# Designing a minibinder against the ribonuclease VapC

How can a small helical protein hold a surface that mixes oily side chains with charges of both signs? This site sets leucines and an isoleucine beside acidic and basic residues and the exposed backbone of a loop. A binder must cover the nonpolar parts without leaving polar groups stranded.

The target is the ribonuclease VapC from an unclassified Candidatus Altiarchaeales organism, possibly just one domain of it: MKILDTDILISILRGKKDAEDVLDYLSGEDIAISSITAFELYYGAFKSERTSENIKEVDSLLSSYQVINFDKNASKEAGKIHSKLEKSGKGIGIRDVMIGAICLLNDAGLITRNVRHYSRIEGLRIEKW

The starting design is an 89-residue minibinder: SAARLRERFRRALFRAARRLLKRMREKGDEELARKSAILAAAVAPMKDSAALLEAYRELLGLLEAAGERESDVYTPEELEIVREFVRAN

Computed backbone of the complex, before any changes:
């Protein structure tokens, strides 16, 4: 199982240049989506000018994918990660910590463009987009 | 088997949506290209026959909007798979 970071799915929703490459990747891999990413996609849709249409598109995109919740166990793991990184002066954004915690608890690799931040999370498997 | 036919239909539908994306980009129709990409992405992990039929109907709507035919995005072999799946479902 691999979890996609938010900006990679945005390539599909906004028709960016690499959308074809993202589709080819999706066809070949076992992909899940974090509930943090789902929140970010819906937030983007709700704040957009074409709100109703953009919500329907996010609904359609996510309808076929497993969405993995940020649950109690993920909350505990994220608290551990965030505290450890802060104590060492290597803090990263809490959103990235939450996604990283979901990945660790599900033994999932993360597909992201932001390798530098996520590489600070011990034990996280990262694939650069 | 029914599961094998469903999987062959899903793969054909994904490829058709992917080819439509490419054709619409070549024509400079960015909106239909974007909608084709969203459809392909949604089809990629689909396992449900009812969902696949709905996605197929969406493809037909996009083809009509684009002035394209099923034969422009499906191979003859894939069209036979499509006919078999639709007939069975």
């Amino acid at each position: 199982m691999k979890i996609l970071d938010t900006d990679i799915l945005i390539s599909i929703l906004r028709g960016k240049k690499d959308a074809e490459d993202v589709l080819d990747y999706l066809s070949g891999e076992d992909i899940a989506i974090s509930s943090i990413t789902a929140f970010e996609l819906y937030y983007g849709a709700f704040k957009s000018e074409r709100t109703s249409e953009n919500i329907k598109e996010v609904d359609s995109l996510l309808s076929s994918y497993q969405v993995i919740n940020f649950d109690k166990n993920a909350s505990k793991e994220a608290g551990k990660i965030h505290s450890k990184l802060e104590k060492s002066g290597k803090g990263i954004g809490i959103r990235d910590v939450m996604i990283g915690a979901i990945c660790l608890l599900n033994d999932a690799g993360l597909i992201t463009r932001n390798v530098r931040h996520y590489s600070r999370i011990e034990g996280l498997r990262i694939e650069k987009w | 088997s029914a599961a094998r036919l469903r999987e062959r239909f899903r793969r054909a539908l994904f490829r058709a949506a992917r080819r439509l994306l490419k054709r619409m980009r070549e024509k400079g129709d960015e909106e239909l290209a974007r909608k084709s990409a969203i459809l392909a992405a949604a089809v990629a992990p689909m396992k449900d026959s009812a969902a696949l039929l709905e996605a197929y109907r969406e493809l037909l709507g996009l083809l009509e909007a684009a002035g394209e035919r099923e034969s422009d995005v499906y191979t003859p072999e894939e069209l036979e798979i499509v006919r078999e799946f639709v007939r069975a479902n």

All structures here are predictions, and every effect on binding is computed from them rather than measured. Each trial alters the best design so far, called the reference, and is compared with it. Substitutions always refer to the binder, which meets the target through two helices and the loop after them.

## The charged side of the interface

Trial 1. What does K22R+R34G+I38F do to the starting design?

Result: Computed binding goes down. Binder Arg34 forms salt bridges with target Glu53 and Glu57 and a hydrogen bond to the Leu13 backbone, none of which glycine keeps. Binder Phe38 extends its packing to target Val58 and Leu61, apparently without compensating. Position 22 only grazes the target either way.

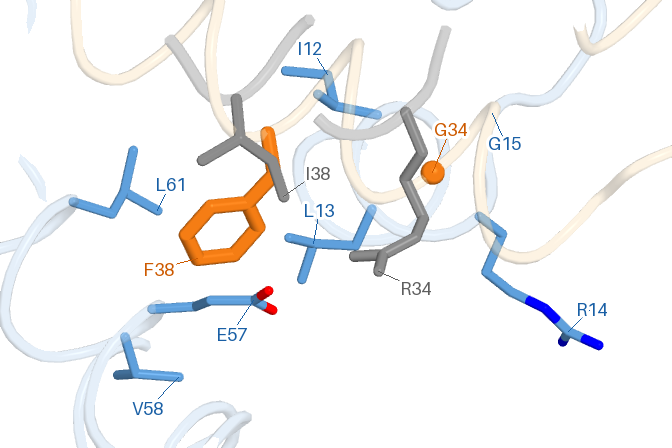
R34G and I38F near target Leu13, Glu57 and Leu61, with old side chains gray, new ones orange and target residues blue. These views use one predicted model apiece and draw its polar contacts as dashes; the text goes by what most predictions agree on, which may be fewer bonds.

Trial 2. How does R25K+A41D+P45M fare?

Result: It comes out far behind in the prediction, with no reliable binding pose. In the reference, binder Arg25 hydrogen-bonds to the backbone of target Gly15, Lys16 and Lys17. Lysine offers fewer donors, and aspartate at 41 would bring charge to a nonpolar area, but neither explanation is tested alone.

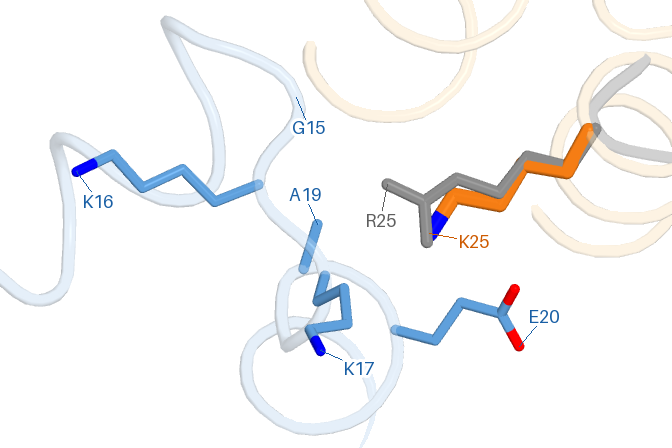
R25K laid onto the reference pose, beside target Gly15, Lys16 and Lys17.

Trial 3. What follows from R18E+E31Q+A42L?

Result: Predicted affinity decreases sharply. Binder Glu18 turns a salt bridge with target Asp24 into a meeting of like charges, a plausible cause. Binder Gln31 trades the salt bridge with target Arg50 for a hydrogen bond to Glu53. At 42, leucine packs on target Ser60, but the backbone hydrogen bond to Ser64 disappears.

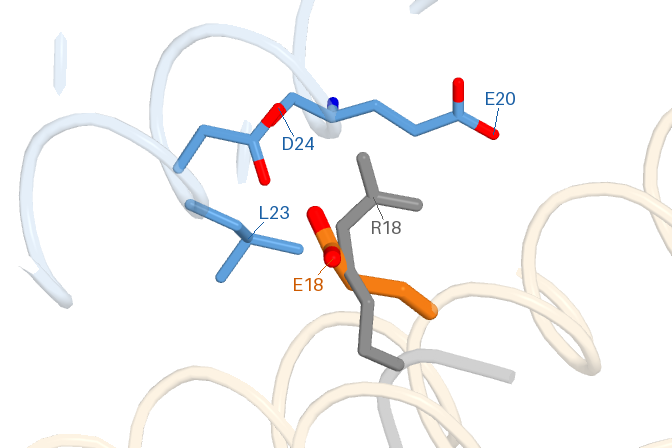
R18E with target Glu20, Leu23 and Asp24.

Trial 4. Where does E31D+K35Y+A42V leave the design?

Result: Far behind in the prediction, without a trustworthy pose. Aspartate keeps the charge of binder Glu31 but may be too short to pair with target Arg50. Tyrosine at 35 also removes a positive charge near target Glu53. Both readings are tentative.

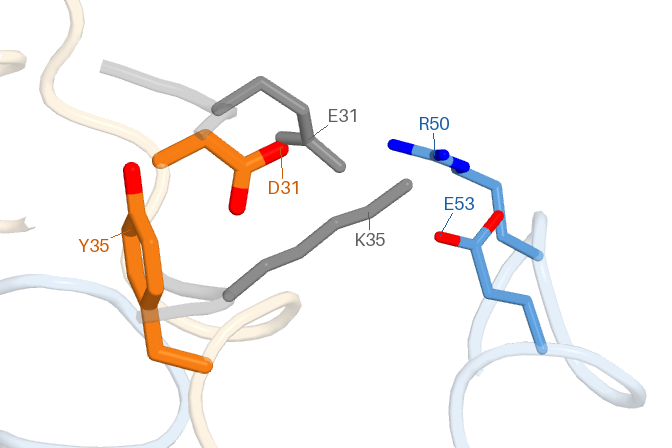
E31D and K35Y laid onto the reference pose, near target Arg50 and Glu53.

## Along the second helix

Trial 5. What is the effect of K35R+A40D+A41Y?

Result: Computed binding drops steeply, and the placement becomes uncertain. Binder Ala40 rests on target Leu23, which cannot satisfy an aspartate's charge. Tyrosine may also be too bulky for position 41.

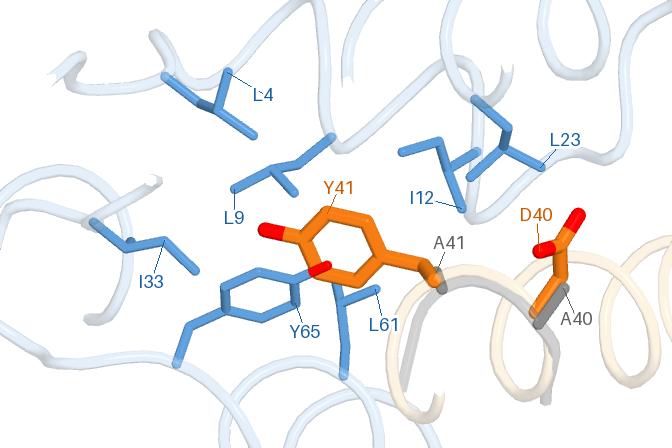
A41Y and A40D among target Ile12, Leu23, Leu61 and Tyr65.

Trial 6. How does R34K+P45L compare?

Result: Predicted affinity decreases greatly, and the binder shifts. Its Lys34 pairs with target Glu57 and hydrogen-bonds to Asn54, but lacks arginine's contacts with Glu53 and Leu13 through Gly15. Binder Leu45 leaves target Ser64 and reaches Leu4 and Ile31. Keeping the charge at 34 may not be enough, though either substitution could drive the shift.

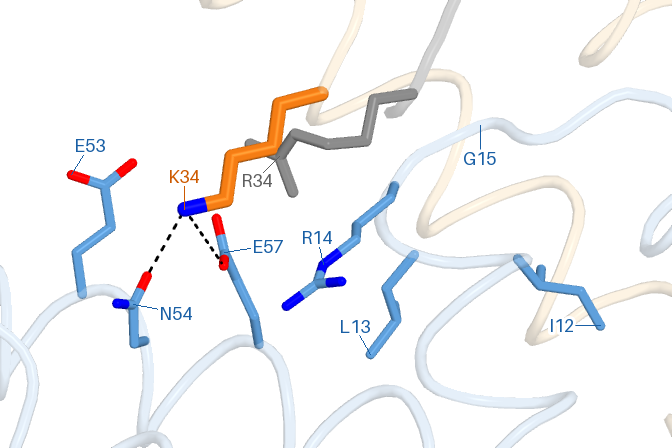
R34K with target Leu13, Glu53, Asn54 and Glu57.

Trial 7. What happens with R34L+K35P?

Result: The variant falls far behind, and the prediction finds no convincing pose. Leucine cannot supply the polar bonds of binder Arg34. Proline at 35 lacks a backbone NH and could distort the helix.

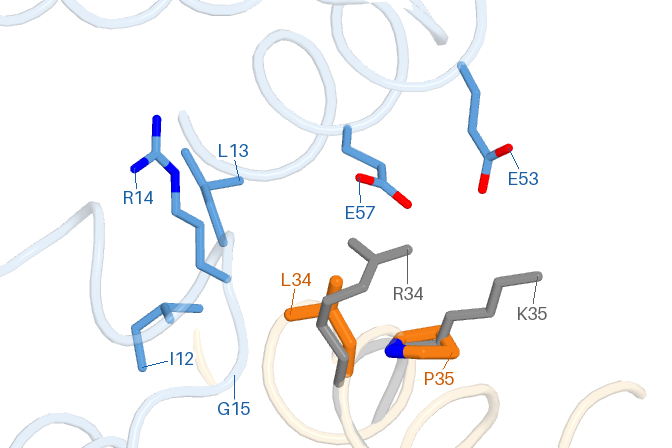
R34L and K35P laid onto the reference pose, near target Leu13, Glu53 and Glu57.

Trial 8. What comes of E31W+A42L+P45Y?

Result: Computed binding goes down a long way. Binder Trp31 packs on target Arg50 and Glu53 in place of the salt bridge to Arg50, and binder Arg34 loses its pairing with Glu53. Binder Leu42 touches target Ser60, while binder Tyr45 hydrogen-bonds to the backbone of target Leu26 and Glu29. The lost charge pairs may outweigh these additions.

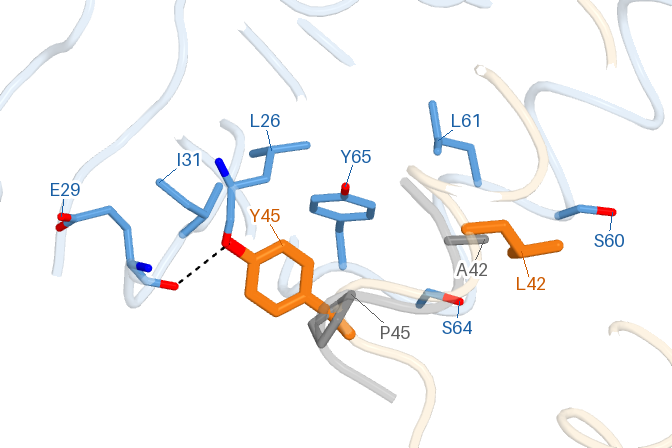
P45Y and A42L near target Leu26, Glu29, Ser60 and Tyr65.

## The nonpolar patch and its rim

Trial 9. How does the design respond to A3R+A41I+A42I?

Result: Predicted affinity increases, and all three substitutions enter the reference. The binder's alanines at 41 and 42 offer backbone hydrogen bonds to target Tyr65 and Ser64. The isoleucines keep these and add packing, 41 on target Ile12, Leu23 and Leu26, and 42 on Ser60 and Leu61. Burying this surface probably explains the gain, since position 3 makes no lasting contact, though no substitution is isolated.

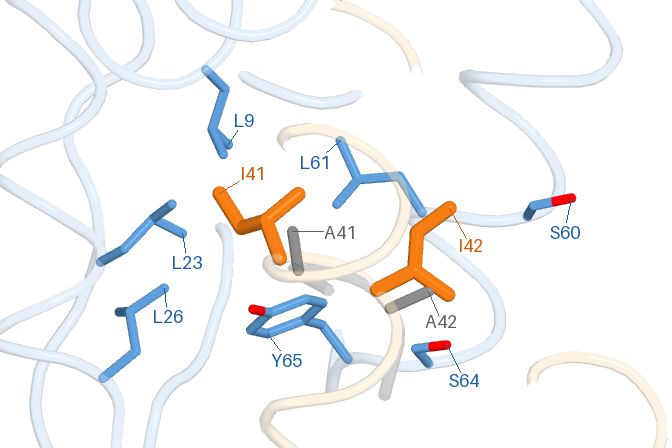
A41I and A42I against target Leu23, Leu26, Ser60 and Leu61.

Trial 10. What does F14V+E31R+A37S bring?

Result: A large decrease in predicted affinity. Binder Val14 no longer reaches target Leu23. Binder Arg31 pairs with target Glu53 but now faces Arg50 with the same charge. Binder Ser37 gains a hydrogen bond to the target's Ile12 backbone, while binder Arg25 and Arg34 lose theirs to the target backbone. Any of these losses could contribute.

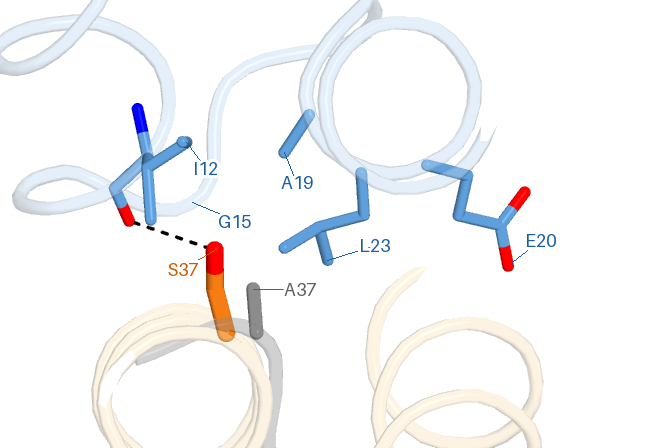
A37S near target Ile12, Gly15 and Leu23.

Trial 11. How does A37M+I38L perform?

Result: It comes out ahead in the prediction, and both substitutions join the reference. Binder Ala37 hardly meets the target, whereas the long, flexible methionine lies on target Ile12, Gly15 and Glu20. Binder Leu38 keeps the contact with target Leu13 and adds Glu57. Closer filling of this space is a likely reason, with the credit undivided.

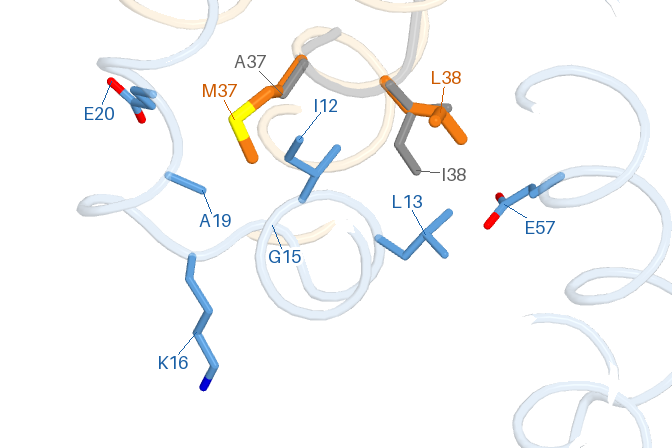
A37M and I38L with target Ile12, Leu13, Gly15, Glu20 and Glu57.

## The loop after the second helix

Trial 12. What changes with R18G+E31K+P45Y?

Result: Computed binding falls heavily. The binder loses the salt bridges from Arg18 to target Asp24 and from Glu31 to target Arg50. Its Tyr45 again bonds to the backbone of target Leu26 and Glu29, which seems too little to offset those losses.

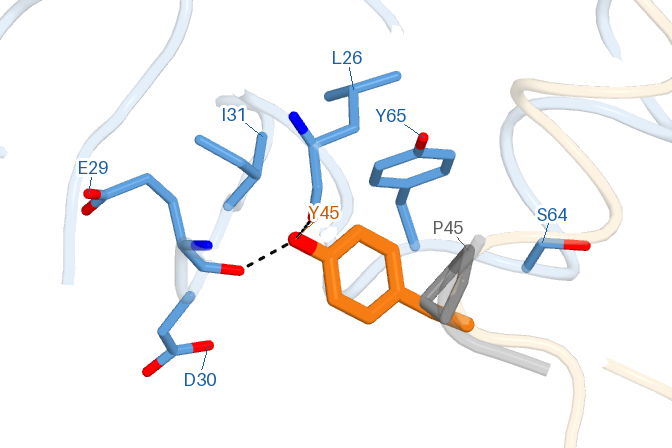
P45Y beside target Leu26, Glu29, Ile31 and Tyr65.

Trial 13. Where does K27D+P45V place?

Result: Behind the reference in the prediction. Binder Val45 packs on target Ser64 and Tyr65 just as proline does, and position 27 has no stable contact before or after. The contacts do not explain the loss, though proline's rigidity might help shape the loop.

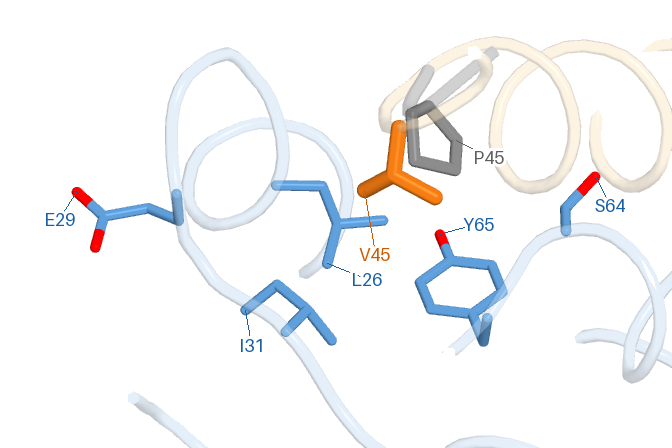
P45V near target Ser64 and Tyr65.

Trial 14. What is the outcome of I42H+A44M+P45L?

Result: Predicted affinity decreases markedly, and the pose moves. Binder His42 gives up target Ser60, Leu61 and Ser64 for Tyr65. Binder Met44 still touches target Leu26, and binder Leu45 reaches target Ile31, Ala32 and Gln66. Farther away, binder Glu31 loses target Arg50, suggesting that a rearrangement here disturbs the opposite end.

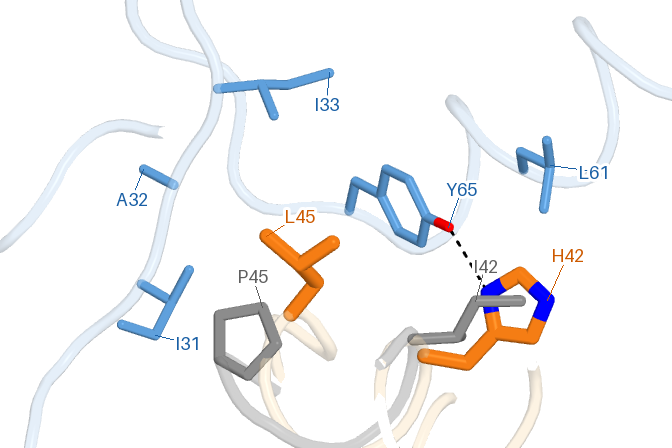
P45L and I42H near target Ile31, Leu61 and Tyr65, with the old binder laid onto the new pose.

Trial 15. How does K35L+I41Q+I42V turn out?

Result: Computed binding goes far down, and no dependable pose emerges. Leucine cannot keep the salt bridge that binder Lys35 now makes with target Glu53. Glutamine at 41 would put a polar amide against target Ile12, Leu23 and Leu26, and valine shortens the reach at 42. Each could contribute.

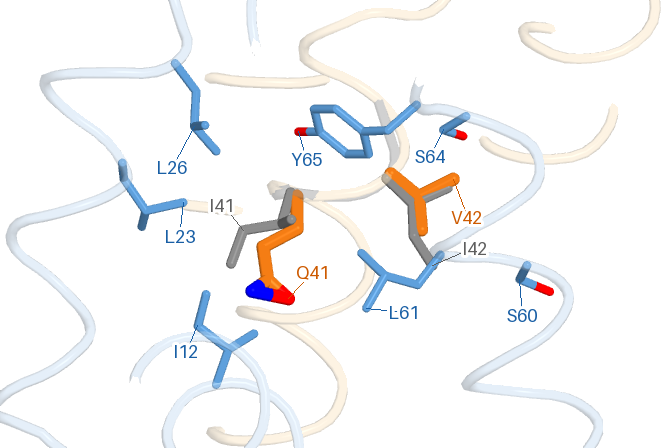
I41Q and I42V laid onto the reference pose, near target Ile12, Leu23, Leu26 and Leu61.

Trial 16. What does L21N+P45S do?

Result: It trails by a wide margin in the prediction. Binder Asn21 loses leucine's packing on target Glu20, and binder Ser45 leaves target Ser64 and Tyr65 for Ile31. Binder Arg25 also lets go of target Gly15, Lys17 and Glu20, so Leu21 may help position that arginine.

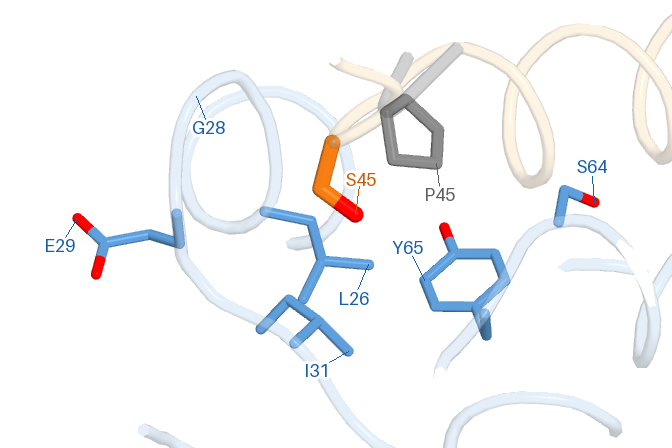
P45S with target Ile31, Ser64 and Tyr65.

## Around the target's Gly15 loop

Trial 17. What follows from L21T+R25N+M37I?

Result: Predicted affinity decreases substantially. The binder's shorter Thr21 and Asn25 both lose steady contact with the target. Binder Ile37 keeps target Ile12 and gains Leu23, but no longer covers Gly15 or Glu20. Reach appears to matter here.

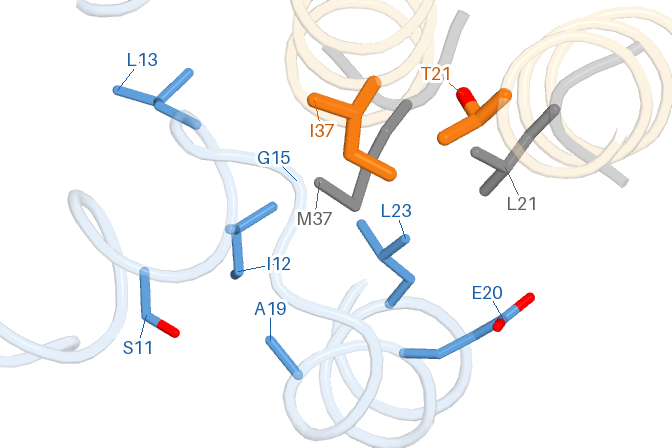
M37I and L21T near target Ile12, Gly15, Glu20 and Leu23.

Trial 18. How does R25K+L38I compare?

Result: Computed binding goes down. Binder Lys25 keeps the salt bridge to target Glu20 but loses the Gly15 backbone bond and the packing on Lys17. Binder Ile38 holds target Leu13 but not Glu57. Both swaps preserve chemical class, which suggests that shape matters too.

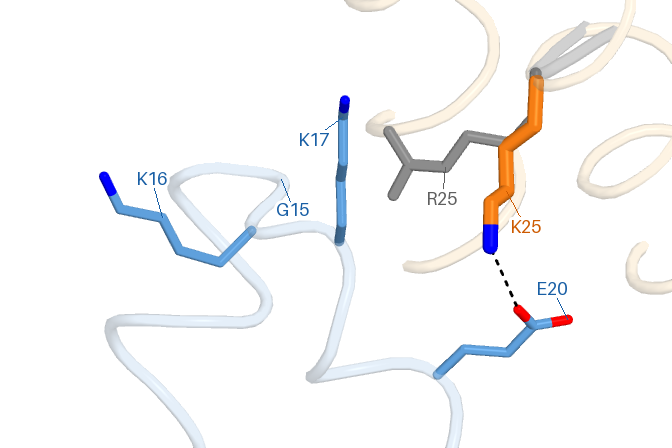
R25K with target Gly15, Lys17 and Glu20.

Trial 19. What is the effect of L21V+M37E+I42R?

Result: The design comes out far behind in the prediction. Binder Val21 loses target Glu20, and binder Glu37 keeps only target Ile12. Binder Arg42 hydrogen-bonds to target Ser60 but abandons Leu61 and Ser64, while binder Arg34 loses its packing on target Leu13 through Gly15. Charges at 37 and 42 probably suit this largely nonpolar surface poorly.

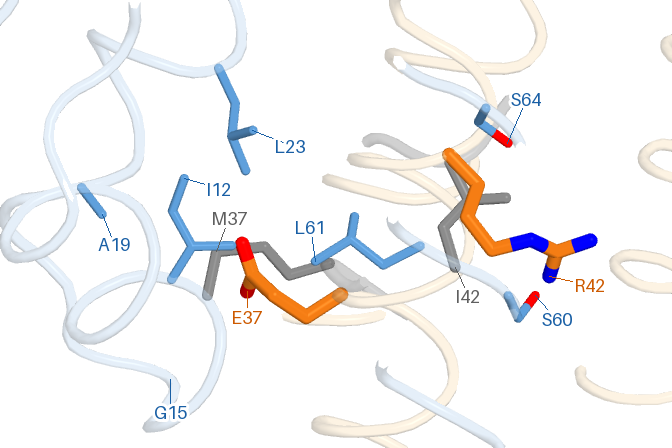
M37E and I42R near target Ile12, Ser60 and Leu61.

## What this target wants from a binder

The best design overall comes from trial 11 and carries A3R+A37M+I38L+A41I+A42I. It is predicted to bind better than the start, with a confidently modelled interface.

Its sequence is: SARRLRERFRRALFRAARRLLKRMREKGDEELARKSMLLAIIVAPMKDSAALLEAYRELLGLLEAAGERESDVYTPEELEIVREFVRAN

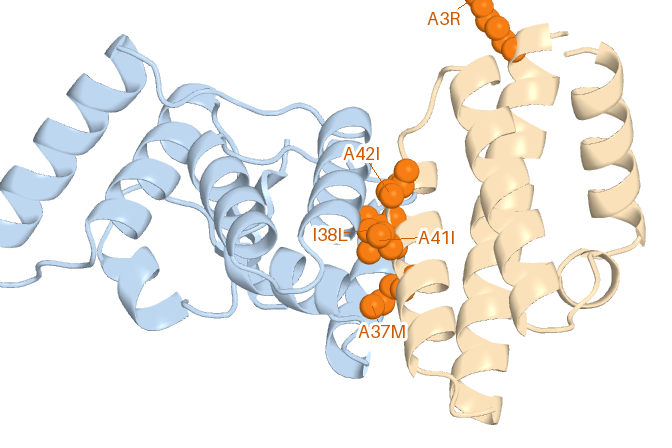
The final complex, with the target pale blue, the binder pale orange and side chains that differ from the start as orange spheres.

The predictions favor a well-fitted nonpolar face on the binder's second helix. Met37 covers target Ile12 and Gly15, Leu38 meets target Leu13, Ile41 sits on target Ile12, Leu23, Leu26 and Tyr65, and Ile42 meets target Ser60 and Leu61. Binder Phe14 and Leu21 add packing on target Leu23 and Glu20, respectively.

Around this face, they favor long charged side chains. Binder Arg25 and Arg34 combine bonds to the target backbone with salt bridges to its glutamates. Binder Arg18 pairs with target Asp24, binder Glu31 with target Arg50, and binder Lys35 with target Glu53. Proline remains preferred at binder position 45, against target Ser64 and Tyr65.

The predictions disfavor polar or charged side chains at binder positions 37 and 40 to 42, aromatic bulk at 38 or 41, charge reversal at 18 or 31, and shorter side chains at 21, 25 or 34. Every substitution was tried in combination, so these preferences are inferences from groups of changes.